User: How does this nanobody sit on its target, the UPF0235 protein RAS1_40680 from Planctomycetota?

Target: MTLDCLQLTESPAGVEFQIKVVPGASRDRVAGVLGTALKIAVSAPPEAGKANAAIIELLAARLAVRRKDVEIVSGHTQARKRIRVAGVSAVEVRQRLRQSDG

Starting design: QVQLVESGGGLVQAGASLRLSCAASGSIFSSAFPEMGWYRQAPGKQRELVAAINTGNGATNYADSVKGRFTISRDRAKNMVYLQMNSLKPEDTAVYYCNFQEGDDDYDYTSWGQGTQVTVSS

Here is the predicted structure of the unmutated complex.
């Protein structure tokens, strides 16, 4: 997975990035990069609360942080969402996203 | 295949307005989850999202640094997307790129324009 175009913003609060959520997947997964955003495939509609819970769980597992460390900062009802992850650096996020998801 | 041509960039003074235009060849309204966006890249920085619009349903997304100053819009009849940039600051100086993207679980498509320079002098 090539992450060169993924935009990550680091601050004392953690790392922020945008995701683009696509529905219809048979399983929830990190699916690459679209533009400067992380593509996330989910089975639920992207504007639904089930999608938001699935995204938080998926990212927490993939980035090896707790669910409470993953926050949807904006876009709760949109396919494009802004995420903040506490307790990690931008380097750690890129490294963990490059690791195989299977 | 979607080709994108930006126009409307230039040199302006701080506080001025500019309107960028992006003419698209090919469908940007009929696709699953179609999104047009404006991105910018300043020297020495990564390319960043400025504004995005779902061209199907009109939902918009803005970078925090431009909220309240910039407006993205679409014109279905002309197959165009615009960025109205008000209250420009020197920090807005960058090459601005139009982008189209679409996809689902199994499919991605991304197209970029060549870019238009915006320079805001103090």
């Amino acid at each position: 997975m090539t992450l060169d175009c993924l935009q990550l913003t680091e601050s004392p609060a953690g790392v922020e990035f945008q995701i683009k959520v696509v529905p219809g997947a048979s399983r929830d997964r990190v699916a690459g990069v679209l533009g400067t955003a992380l593509k996330i495939a989910v089975s639920a509609p992207p504007e639904a609360g089930k999608a938001n819970a699935a995204i938080i769980e998926l990212l927490a597992a993939r980035l090896a942080v707790r669910r409470k460390d993953v926050e949807i900062v904006s876009g709760h009802t949109q396919a494009r969402k802004r995420i903040r992850v506490a307790g990690v650096s931008a380097v750690e996020v890129r490294q963990r996203l490059r690791q195989s998801d299977g | 295949q979607v080709q994108l041509v930006e126009s409307g960039g230039g040199l302006v003074q701080a506080g001025a307005s500019l309107r960028l235009s992006c003419a698209a060849s090919g469908s940007i309204f009929s696709s699953a989850f179609p999104e047009m966006g404006w991105y910018r890249q300043a020297p020495g920085k990564q390319r960043e999202l400025v504004a995005a619009i779902n061209t199907g349903n009109g939902a918009t997304n803005y970078a925090d640094s431009v909220k309240g100053r910039f407006t993205i819009s679409r014109d279905r009849a002309k197959n165009m997307v615009y960025l109205q940039m008000n209250s420009l600051k020197p920090e807005d100086t960058a090459v601005y790129y139009c982008n189209f993207q679409e996809g689902d679980d199994d499919y991605d498509y991304t197209s970029w324009g060549q870019g238009t320079q915006v320079t805001v002098s103090s």

Expert: All structures and effects here are computed predictions, not measurements. Numbering is sequential along each chain.

In CDR1, F33 rests on the target's P23, and E35 forms salt bridges with its strand residues K20 and R80. CDR2's N61 hydrogen-bonds to target Q18 and lies against R80. In CDR3, Q101 hydrogen-bonds to target K20, while D105 and D108 pair with target R29 and K39. Framework Y39 and L49 also make contact.

User: What would you expect from E35D with N61S?

Expert: Expect much weaker binding. No reliable pose emerges. Both side chains shorten, so D35 may fall short of the target's K20 and R80, and S61 of its Q18.

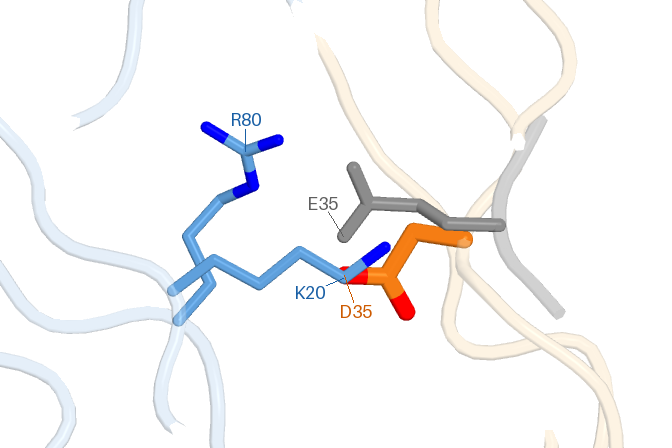
E35D overlaid on the earlier pose near K20 and R80, with the old side chain gray, the new orange and target residues blue. Each close-up shows one of several predicted models, with close polar atoms joined by dashes; the text goes by what most predictions agree on, which may be fewer bonds.

User: Determine whether binding rises after Q101V and G103K.

Expert: No, predicted binding falls sharply, and the placement becomes uncertain. Valine cannot make Q101's hydrogen bond to target K20, and K103 brings positive charge toward an already basic surface. Either could be responsible.

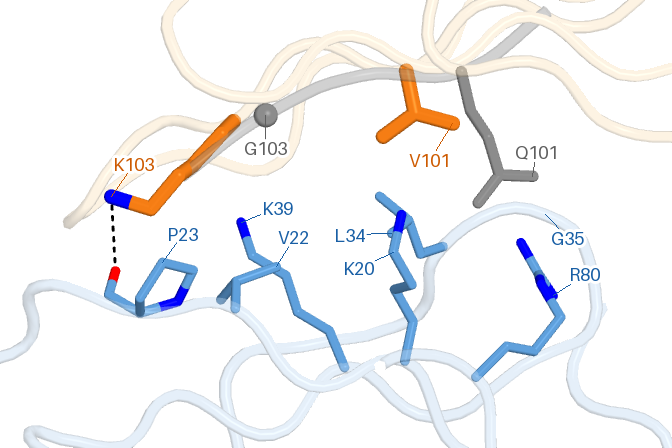
Q101V and G103K with target K20, V22, L34 and K39.

User: If we make Q101E, D104H and T110V, do we lose affinity?

Expert: No, we are predicted to gain it, and this becomes the best design so far. E101 replaces a neutral hydrogen bond with salt bridges to target K20 and R80, and also bonds to the G35 backbone. H104 keeps the backbone bond to target K39, and V110 only grazes L34. The added charge pairing is a plausible cause, though it is not isolated.

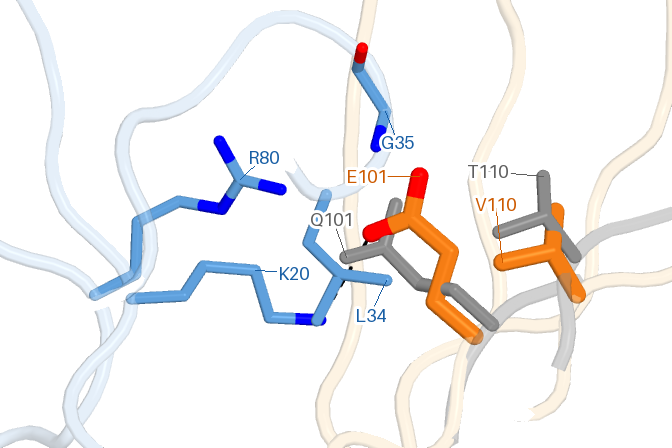
Q101E and T110V with target K20, L34, G35 and R80.

User: Predict the direction in which F33L and D108E shift affinity.

Expert: Downward; affinity likely drops, so both are discarded. F33 now rests on target A79, and leucine adds K20 and V22. But the longer E108 gives up D108's salt bridge to target K39 and its snug fit against L34, which may outweigh that.

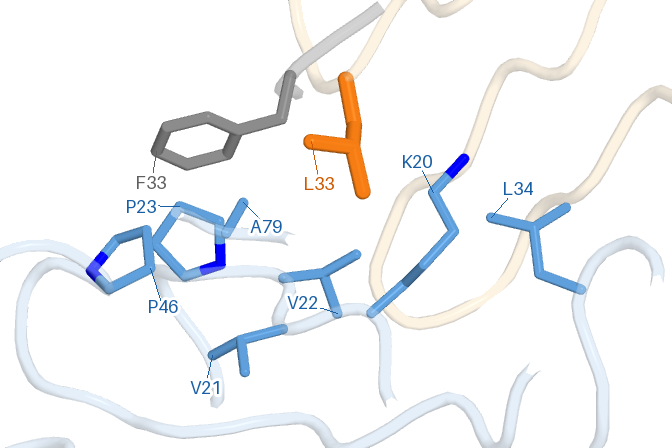
F33L with target K20, V22 and A79.

User: What would you expect from F33R with Y107W?

Expert: Expect stronger binding, probably, and both are kept. R33 lies against target P23 instead of A79, while W107, like the tyrosine, only brushes K39. These contacts do not clearly explain the gain.

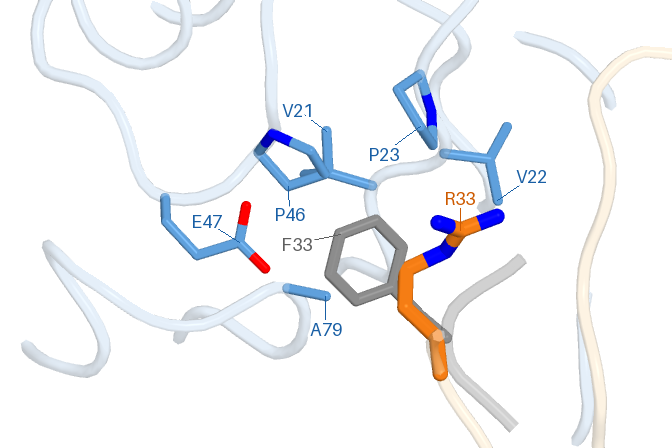
F33R with target V22, P23 and A79.

User: Determine whether binding rises after N61D and D108L.

Expert: No, it falls steeply in the prediction, with no dependable pose. Leucine cannot pair with target K39, and D61 replaces the amide that bonds to target Q18. As with E108, losing the K39 salt bridge is a reasonable suspect.

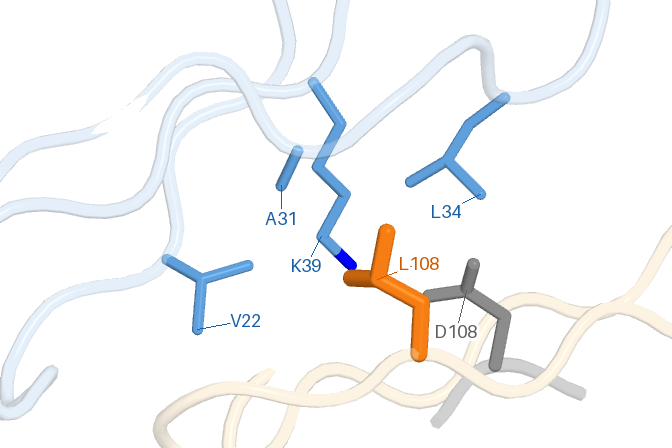
D108L with target L34 and K39.

User: If we make E101T, G103D and W107Y, do we lose affinity?

Expert: Yes, modelled affinity falls heavily, and the binder has no settled position. Threonine removes the charge facing target K20 and R80, while D103 puts a carboxylate near hydrophobic V22 and L34. Y107 simply restores the starting residue.

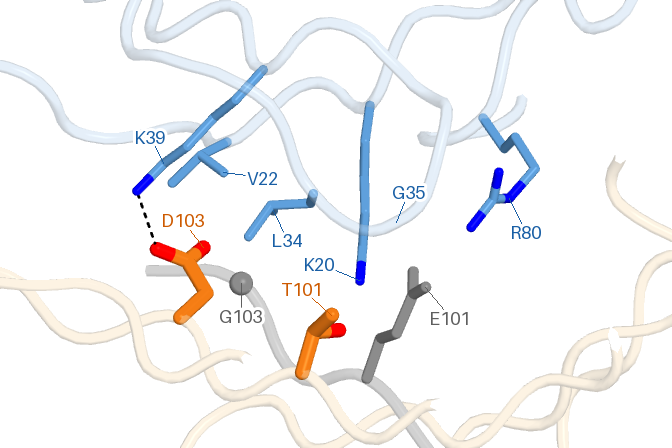
E101T and G103D with target K20, V22, L34 and R80.

User: Predict the direction in which P34I and W107F shift affinity.

Expert: Upward; affinity likely rises, and both carry forward. Position 34 has no lasting target contact either way, and F107 still just skims target K39. The effect may be indirect: binder L49 regains contact with target R80, and binder D64 no longer sits near the like-charged target E16, although a backbone bond to R82 is lost.

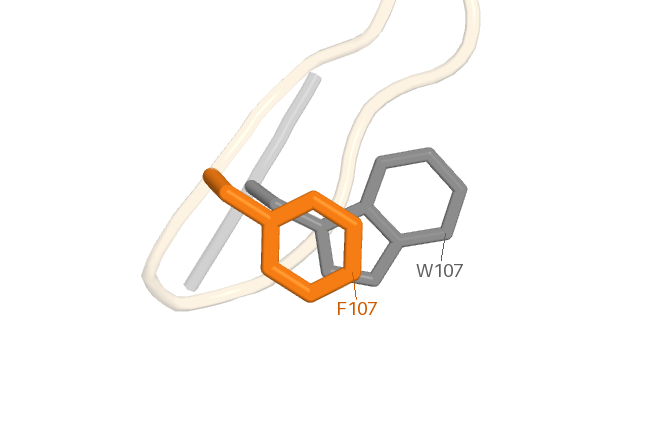
W107F, with no target residue close enough to draw.

User: What would you expect from E101V with D106W?

Expert: Expect far weaker binding, with no trustworthy pose. D106 hardly reaches target R29, whereas E101 pairs with K20 and R80 and bonds to the G35 backbone. Valine can do none of that, though the bulky tryptophan may also interfere.

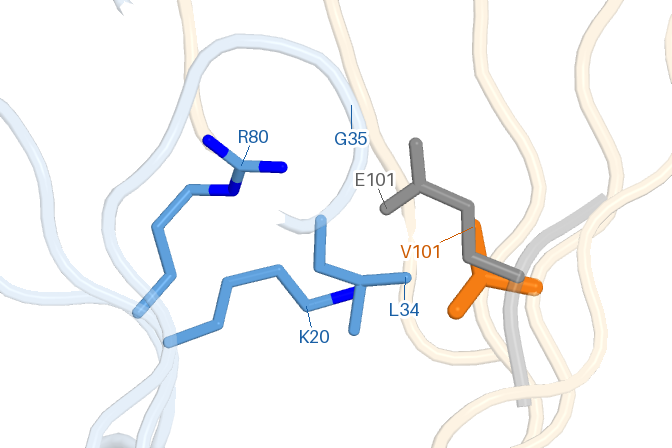
E101V overlaid on the earlier pose, with target K20, L34, G35 and R80.

User: Determine whether binding rises after D106N, F107Y and V110L.

Expert: No, computed binding drops sharply, and the pose is unresolved. The original residues only graze target R29, K39 and L34, respectively, so direct contacts do not explain it. CDR3's shape or charge may matter.

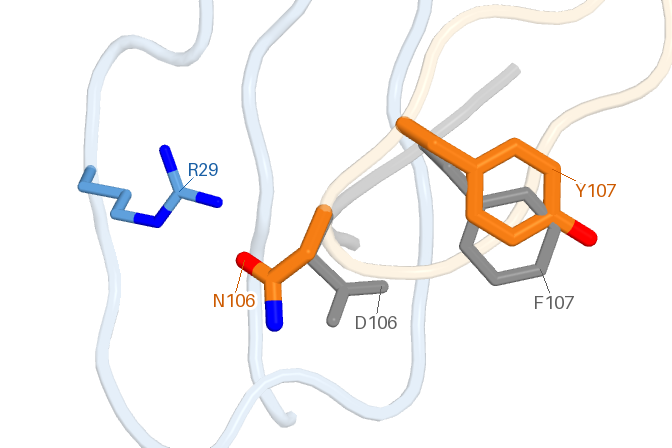
F107Y and D106N overlaid on the earlier pose, with target R29.

User: If we make G103K, D105S and F107M, do we lose affinity?

Expert: Yes, predicted affinity falls a long way, leaving no convincing placement. Serine gives up D105's salt bridge to target R29, and K103 again adds positive charge near a basic surface. The part played by M107 is unclear.

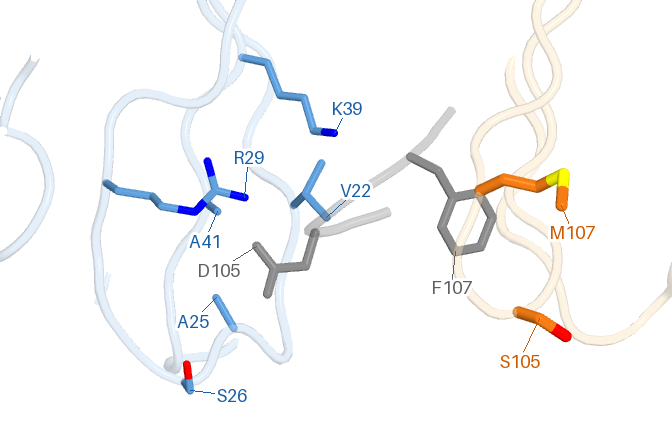
D105S and F107M overlaid on the earlier pose, with target A25, R29 and K39.

User: Predict the direction in which G103F and D105E shift affinity.

Expert: Upward; affinity likely rises, giving a new best design so far. Where glycine made little contact, F103 settles against target L34, A79 and K20. E105 loses the R29 salt bridge and a backbone bond to K39, but hydrogen-bonds to the side chain and backbone of target S26. Binder Y39 also gains a hydrogen bond to target R80. Both the nonpolar packing and the new bonds could contribute.

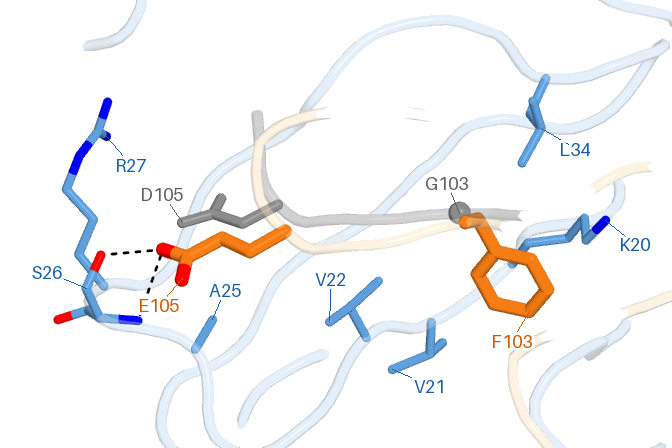
D105E and G103F with target K20, A25, S26 and L34.

User: What would you expect from E35L, A59M and F103Y?

Expert: Expect much weaker binding, and no clear pose. Leucine removes E35's salt bridges to target K20 and R80. Methionine may crowd target Q78, where the small A59 fits, and Y103 adds a hydroxyl near nonpolar L34 and A79.

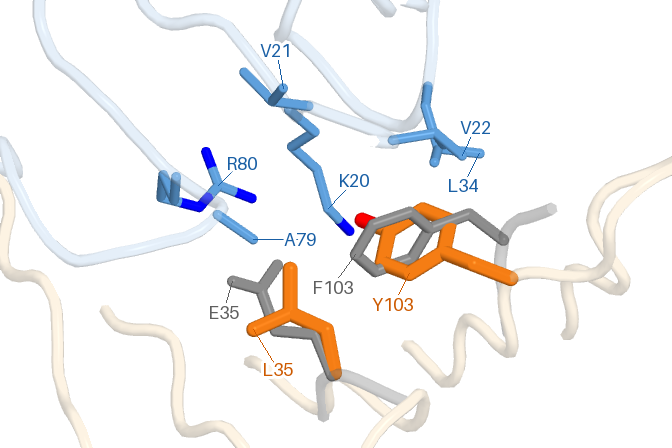
F103Y and E35L overlaid on the earlier pose, with target K20, L34, A79 and R80.

User: Determine whether binding rises after E35Y and E101V.

Expert: No, it is predicted to plunge, with the binder's position left in doubt. Both carboxylates facing target K20 disappear, probably leaving that lysine and nearby R80 without charge partners.

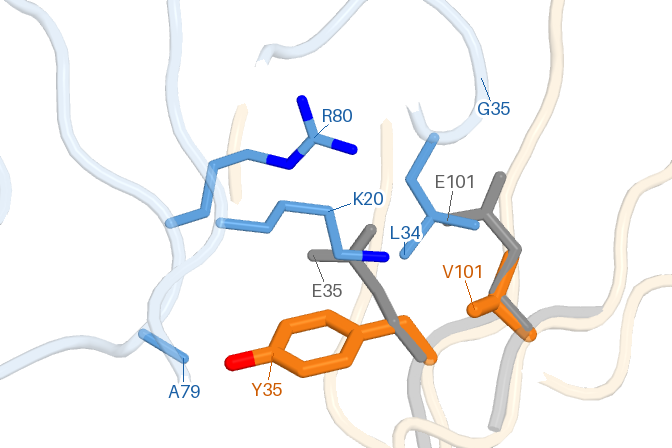
E35Y and E101V overlaid on the earlier pose, with target K20, G35 and R80.

User: If we make N61I, D106Y and F107Y, do we lose affinity?

Expert: Yes, modelled affinity falls greatly, although a pose remains. I61 still lies against target R80, Y106 gains a hydrogen bond to S26 and packing against R29, and Y107 stays peripheral. However, binder Y39 and E101 both lose contact with target G35. The new contacts may come at the expense of the fit elsewhere.

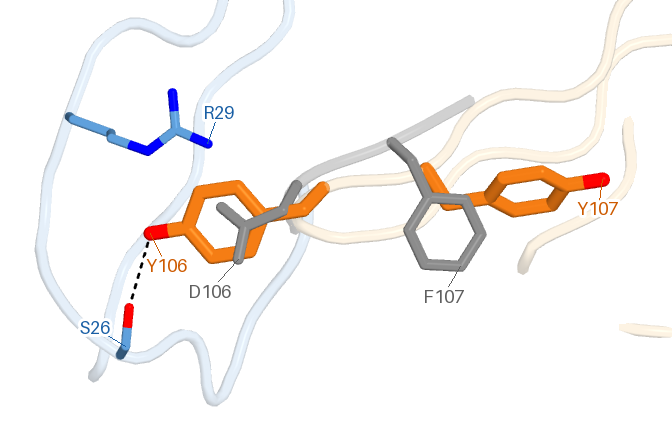
D106Y and F107Y with target S26 and R29.

User: Predict the direction in which E35F and N61E shift affinity.

Expert: Downward; affinity likely drops a great deal, and no firm pose is found. Phenylalanine cannot form salt bridges with target K20 and R80, and an acid at 61, beside R80, apparently does not compensate.

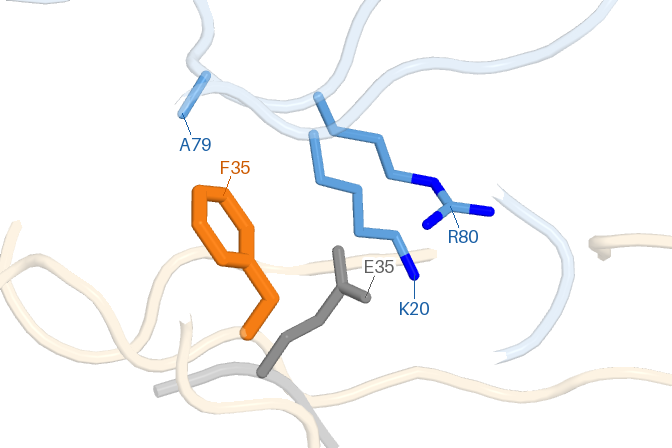
E35F with target K20, A79 and R80.

User: Which design is best overall?

Expert: The one that adds G103F and D105E to F33R, P34I, Q101E, D104H, Y107F and T110V. Its interface is confidently modelled, and its predicted binding is far stronger than the starting design's.

Final design: QVQLVESGGGLVQAGASLRLSCAASGSIFSSARIEMGWYRQAPGKQRELVAAINTGNGATNYADSVKGRFTISRDRAKNMVYLQMNSLKPEDTAVYYCNFEEFHEDFDYVSWGQGTQVTVSS

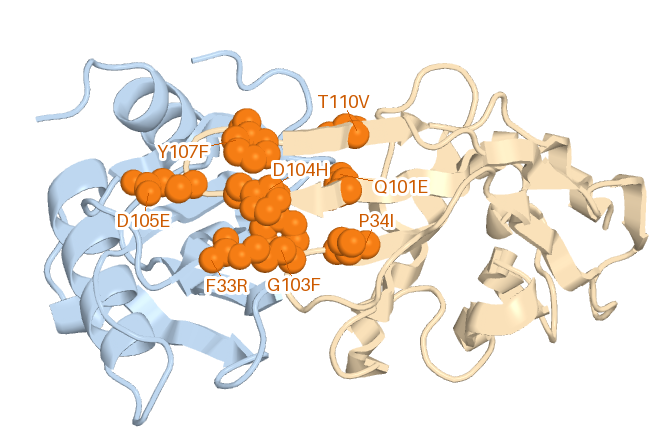
The final complex, with the target pale blue, the binder pale orange and side chains that differ from the start as orange spheres.

User: What does this target want from a binder?

Expert: The predictions favor acids placed precisely against its basic strands: binder E35 against target K20 and R80, E101 against K20, and D108 against K39. They also favor a nonpolar ring at 103 on target L34 and A79, and a glutamate at 105 reaching the S26 loop. Binder Y39, L49 and N61 support the contact with target R80, while binder D64 pairs with R82.

They disfavor removing the charge at 35, 101 or 108, and even changing the acid's length at 35 or 108. Lysine at 103 and replacements of N61 or D106 also appear only in poorer designs. Since mutations always come in groups, these preferences are inferences about each position.